# A minibinder against Immunity protein 50

How does a small protein hold a surface that is both oily and charged? Our site, on Immunity protein 50 from Selenomonas, posed that problem by mixing phenylalanines and prolines with lysines. The structures and outcomes here were all computed, so they are plausible predictions that no experiment has checked.

The target sequence: MDIKEDEILWYKITEKHFFIEKLYGGEIPELKGIKIQSLNVNLRKDEKYISSAQLSVIIKGVPKNIPPKWVAREVNGVELVLEILKISGIHIVSSDECESNITIGQSESQITIKLDGEMDGEIICPVEYSYYVENRREKIDNNYLAIKEIRGVMIDT

The starting binder: MYTKEEIEELKKKFAKQLKKEYSEEEYKEYAETAIKMFEEFVEDFLKSTENKKEFTEEIIKEFVKFI

The two are predicted to dock like this:
Amino acid sequence: MDIKEDEILWYKITEKHFFIEKLYGGEIPELKGIKIQSLNVNLRKDEKYISSAQLSVIIKGVPKNIPPKWVAREVNGVELVLEILKISGIHIVSSDECESNITIGQSESQITIKLDGEMDGEIICPVEYSYYVENRREKIDNNYLAIKEIRGVMIDT
Amino acid sequence: MYTKEEIEELKKKFAKQLKKEYSEEEYKEYAETAIKMFEEFVEDFLKSTENKKEFTEEIIKEFVKFI
Repeated sequence: MDIKEDEILWYKITEKHFFIEKLYGGEIPELKGIKIQSLNVNLRKDEKYISSAQLSVIIKGVPKNIPPKWVAREVNGVELVLEILKISGIHIVSSDECESNITIGQSESQITIKLDGEMDGEIICPVEYSYYVENRREKIDNNYLAIKEIRGVMIDT
Repeated sequence: MYTKEEIEELKKKFAKQLKKEYSEEEYKEYAETAIKMFEEFVEDFLKSTENKKEFTEEIIKEFVKFI
């Protein structure tokens, strides 16, 4: 049995997507050929703590509607920090050069961050839906995947 | 739908928030450009039929942090 995942737009995982859309003027890049700055994983064995990760990547280039402080700092890239608040699986192989394509897939049970390239593999987080409506628990989207930061950076060439 | 007067009021609120977050030097140098970008953002936000959220002070605060 194959579980189908729908590819989702990376910037839609945050309520801040309006700002990202303004930044790029409606031409928001796919996460292709991006540089992986870091992957930090905190694996916890205590039942009191949840395993998590932060993935920092650089989107090359200057966005269309550059903020004034970014111009003053002569930025040439955009740092995106993805925060995975709960990990249910992680399988990563990495080489010396860490450029990859990143896609985000969602099924009913999980969100998968797939890395394809020099860092290769996946990070899996669960999908948990809960809220209360008139004494009934109903499914709502829960985001164990978030955008922690998006900011202009200057990359050494 | 926002009137021209309402947009100017939003710009004043934005400028007030900028003064809280920007240093005196940053405000002097960048505020005019930042307010122009904010005005364009407001106009785009209000034209979108897909926006279901009211334009709030929280949105102003977040935009200041963003730029």

Each trial changed the best binder so far, which we will call the parent sequence.

## The target's F18–L23 helix and nearby prolines

We began with E40→Y and K53→N. The binder's E40 had formed a salt bridge with target K22, while K53 had no steady contact. Carrying both changes, the binder was predicted to bind less well. No reliable pose emerged, perhaps because tyrosine could not replace the charge pairing.

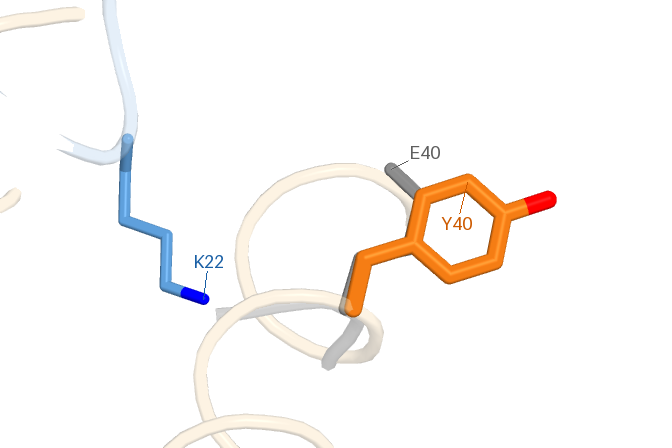
E40→Y beside target K22, with the old side chain gray, the new one orange and the target blue. Only one of the repeated predictions is pictured each time, with dashes for its possible hydrogen bonds; the discussion ignores those that don't recur across predictions.

Next came F66→S and I67→L. The binder's F66 had rested against target F19, L23 and I150, and I67 against P67. Think of this pair as a predicted downgrade. The model could not place the binder with confidence, and a small, polar serine probably left that oily patch uncovered.

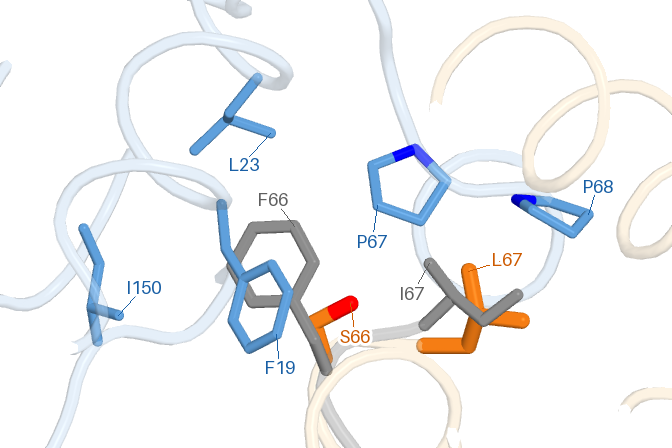
F66→S and I67→L near target F19, L23, P67 and I150.

Then we had A34→N and E62→K, where alanine had grazed target P68 and glutamate had leaned on F19. The computed verdict was a draw, so the parent sequence stayed. N34 settled against P68 and K62 still met F19, although binder E26 and Y30 lost target K69. That tolerated charge reversal suggested that position 62's charge mattered little.

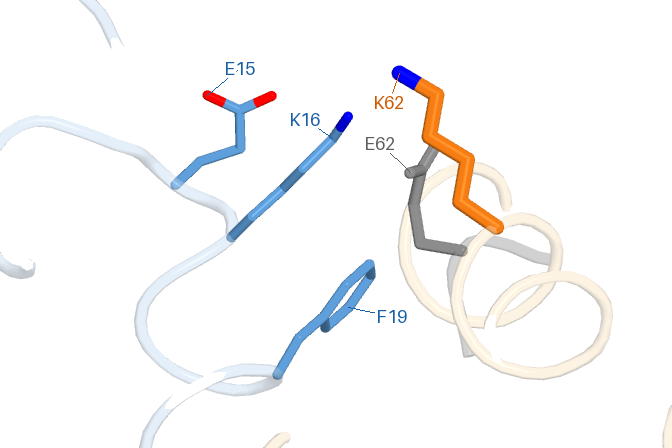
E62→K near target E15, K16 and F19.

F41→P and F45→K replaced rings that had both touched target F18, with F41 also reaching F19 and K22. With these changes, predicted binding was impaired. The pose became uncertain; proline may have disrupted the binder's second helix, and lysine was a poor chemical match for F18.

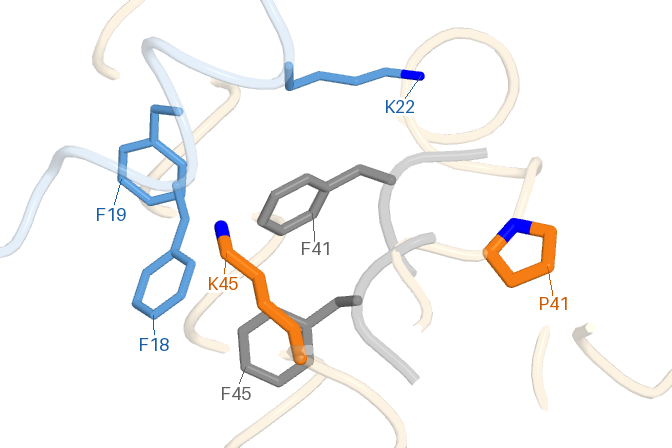
F41→P and F45→K near target F18, F19 and K22.

F66→N and I67→V returned to the residues covering the target's F19, L23, I150 and P67. This amounted to a downgrade in modelled binding. No dependable pose was found, plausibly because asparagine, like serine, offered too little nonpolar surface.

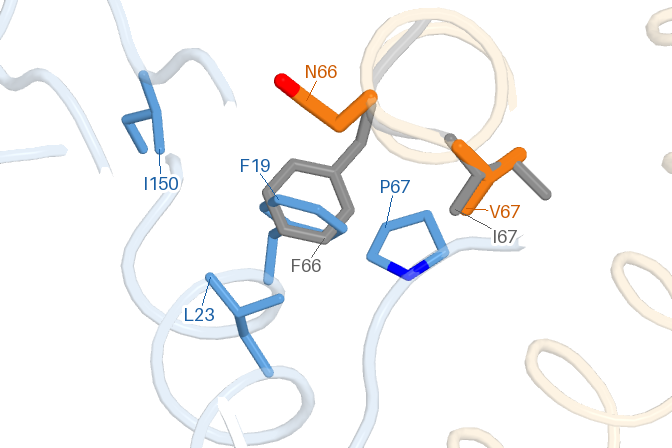
F66→N and I67→V near target F19, L23, P67 and I150.

F63→L and F66→A altered two rings that had shared target F19. The predicted verdict was a loss. Again the placement was unresolved. Both replacements were nonpolar, so size or shape probably counted too.

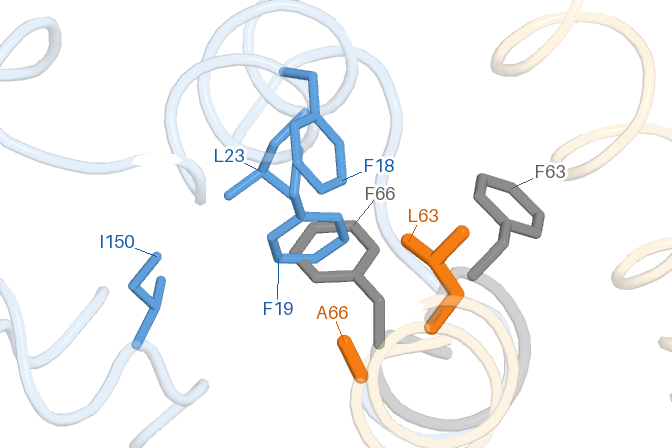
F63→L and F66→A near target F18, F19, L23 and I150.

F41→G and F45→Y revisited the rings over target F18. The binder carrying them was expected to bind more weakly. It had no convincing pose. Glycine may have loosened the helix, though the added hydroxyl at 45 could also have interfered.

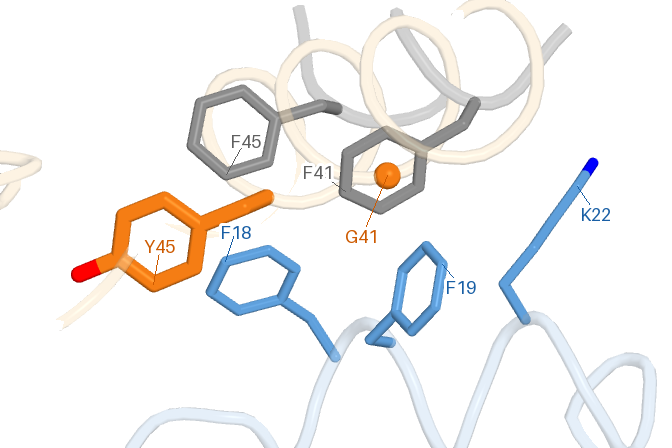
F41→G and F45→Y near target F18, F19 and K22.

## Around the target's N65–P68 stretch

Now consider T33→K and M37→Y. Threonine had touched target P68, and methionine only P67. Think of this as a large predicted upgrade, which became the parent sequence. K33 kept the P68 contact, while Y37 spread across target K22, N65, I66, P67 and P68 and hydrogen-bonded to the N65 backbone. A broad ring with a polar tip seemed well suited here, although the trial did not separate the two changes.

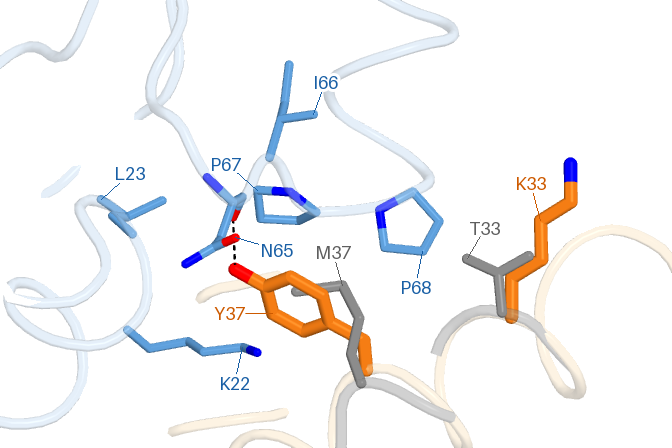
M37→Y and T33→K near target K22 and N65 through P68.

A34→I and Y37→R followed, replacing the alanine that brushed target P68 and that wide-reaching tyrosine. The computed verdict was a heavy loss. No trustworthy pose remained. Arginine may have been repelled by target K22, or the branched isoleucine may have crowded P68.

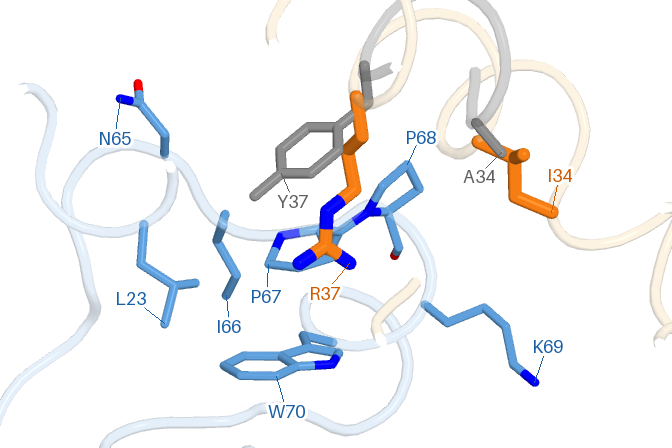
Y37→R and A34→I near target L23 and N65 through W70.

## The target's F18 and F19

F41→A and E62→S shortened a residue touching target F18, F19 and K22, and another touching F19. Carrying them, the binder was about unchanged in predicted binding, and we kept the parent sequence. A41 still reached F18 and K22, S62 met K16, and binder F38 and F55 moved against target F18, though some contacts elsewhere lapsed. Neighbouring rings apparently compensated. Alanine also suits helices, unlike the proline and glycine tried on the earlier parent sequence.

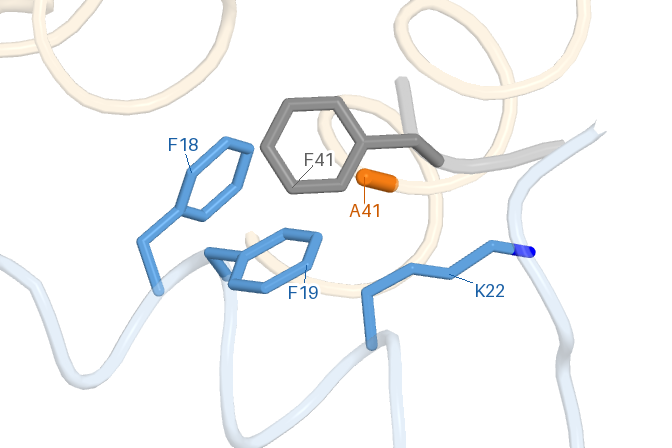
F41→A near target F18, F19 and K22.

## The edges of the interface

E29→G and F55→Y changed two binder residues with no steady target contact. The pair was a predicted upgrade and was carried forward. Neither new residue made steady contact either. However, binder E21 gained a salt bridge and a backbone hydrogen bond with target K69, and binder Y22 reached P68, while binder E26 and Y30 let go of K69. Glycine may have let its loop rearrange, but the contacts did not establish a cause.

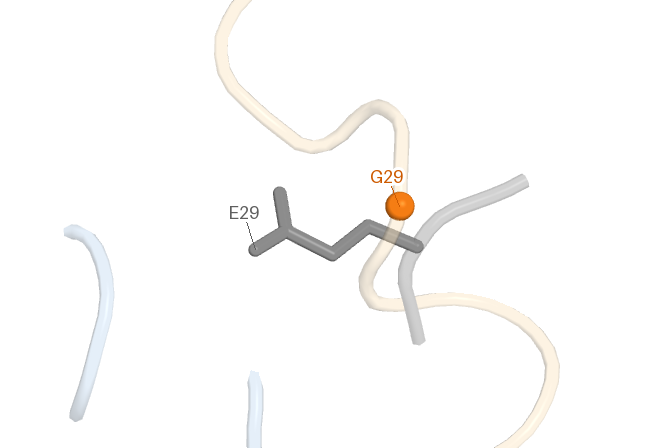
E29→G, with the old binder laid onto the new pose and no target residue close enough to draw.

In T49→V and F63→Y, the threonine had made no lasting contact, while the phenylalanine had touched target F19 and K22. The modelled verdict was neutral, leaving the parent sequence in place. Y63 kept F19 but lost K22, and binder F66 slipped off target L23. Retaining a ring at 63 may have been enough.

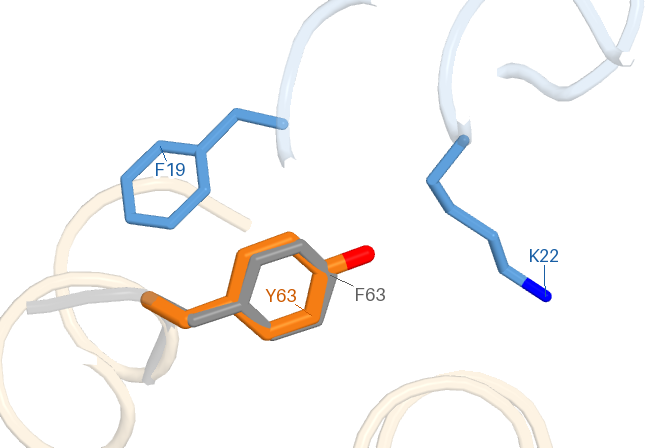
F63→Y near target F19 and K22.

Y30→F and F45→E involved a tyrosine lying on target P68, V71 and A72, and the ring on F18. With both, predicted binding was severely impaired. The pose shifted: F30 touched P68 and K69, binder E21 lost its bonds to K69, and E45 sat near the target's own E21. Trading an oily contact for repulsion between like charges was a likely cause, though the missing hydroxyl at 30 may have contributed.

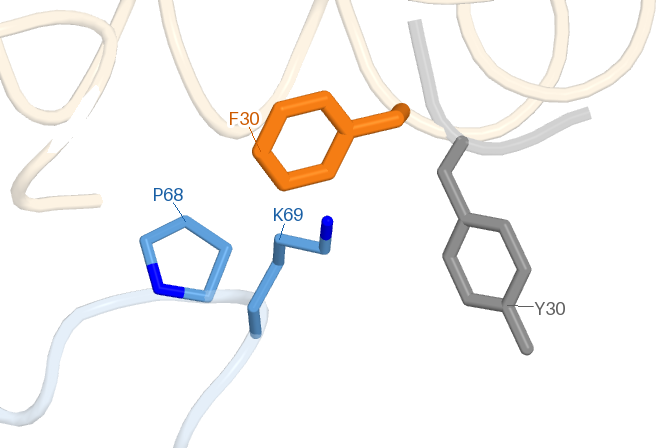
Y30→F near target P68 and K69, with the old binder laid onto the new pose.

## The target's N65–R73 face and F19 patch

Y37→F and I67→V trimmed the tyrosine bonded to target N65 and the isoleucine on P67. Think of these as a downgrade in expected binding. Both kept their packing partners, but the N65 hydrogen bond vanished, as did a backbone hydrogen bond between binder F66 and target W70. That suggested the hydroxyl at 37 was useful, although the valine could have shared responsibility.

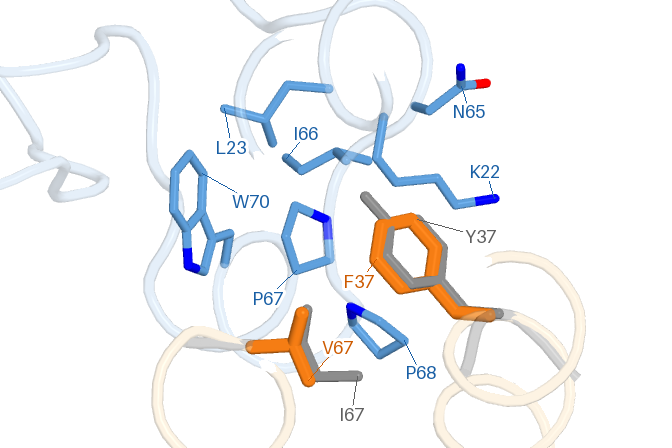
Y37→F and I67→V near target K22, N65 through P68, and W70.

Y27→F and K52→D changed a ring resting on target K69, A72 and R73, and a lysine without a steady partner. The predicted verdict was no real difference, and neither change was kept. F27 held the same contacts, and binder Y55 gained a hydrogen bond to target E15. The hydroxyl at 27 appeared dispensable.

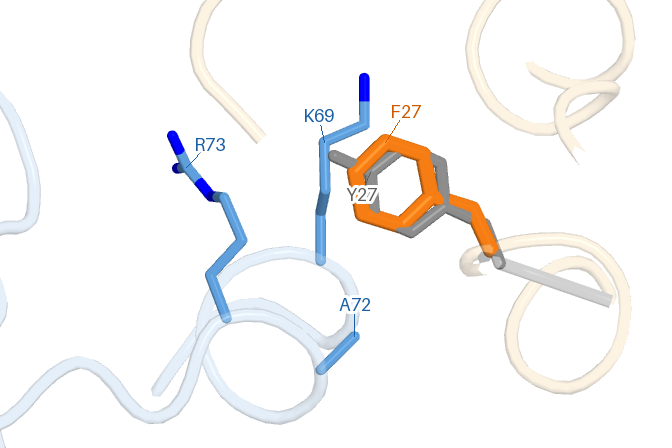
Y27→F near target K69, A72 and R73.

F63→S and F66→M replaced the ring on target F19 and K22, and the ring on F19, L23, W70 and I150. Carrying these, the binder was predicted to bind less well. S63 made no steady contact. M66 touched K16, F19 and I150 and kept the backbone bond to W70, but no longer packed against L23 or W70. Thinner coverage of this oily patch probably explained the decline.

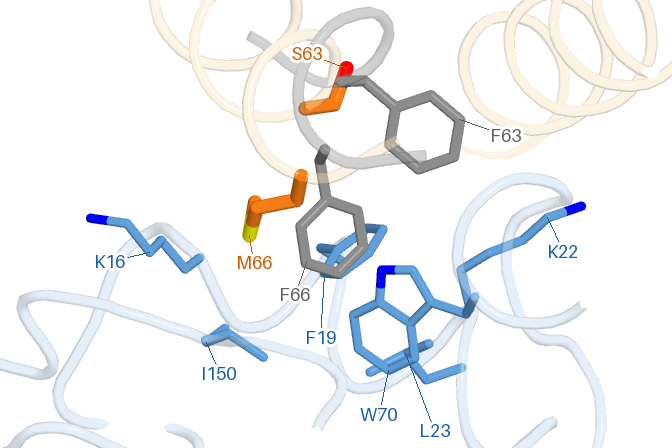
F63→S and F66→M near target K16, F19, K22, L23, W70 and I150.

## What this target wants

The best design combined T33→K, M37→Y, E29→G and F55→Y. It was predicted to bind far better than the start, with a confidently modelled interface.

Its sequence: MYTKEEIEELKKKFAKQLKKEYSEEEYKGYAEKAIKYFEEFVEDFLKSTENKKEYTEEIIKEFVKFI

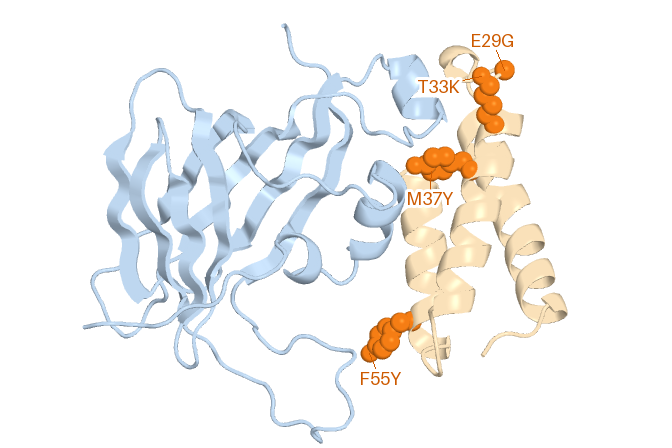
The final complex, with the target pale blue, the binder pale orange and side chains that differ from the start as orange spheres.

Since changes came in pairs, each preference was an inference. The predictions favored tyrosine at binder position 37, covering the target's N65–P68 stretch and bonding to its backbone. They favored phenylalanine at 66 and an aromatic ring at 63 over target F19, with phenylalanine at 45 against F18. The favored design also laid rings at 22, 27 and 30 along target P68–R73, kept I67 on P67, and paired binder E40 with target K22 and binder E21 with target K69.

Binder position 62 tolerated varied side chains, and 41 accepted alanine. The predictions argued against proline or glycine at 41, charge at 45, arginine at 37 alongside isoleucine at 34, and small or polar replacements at 63 and 66.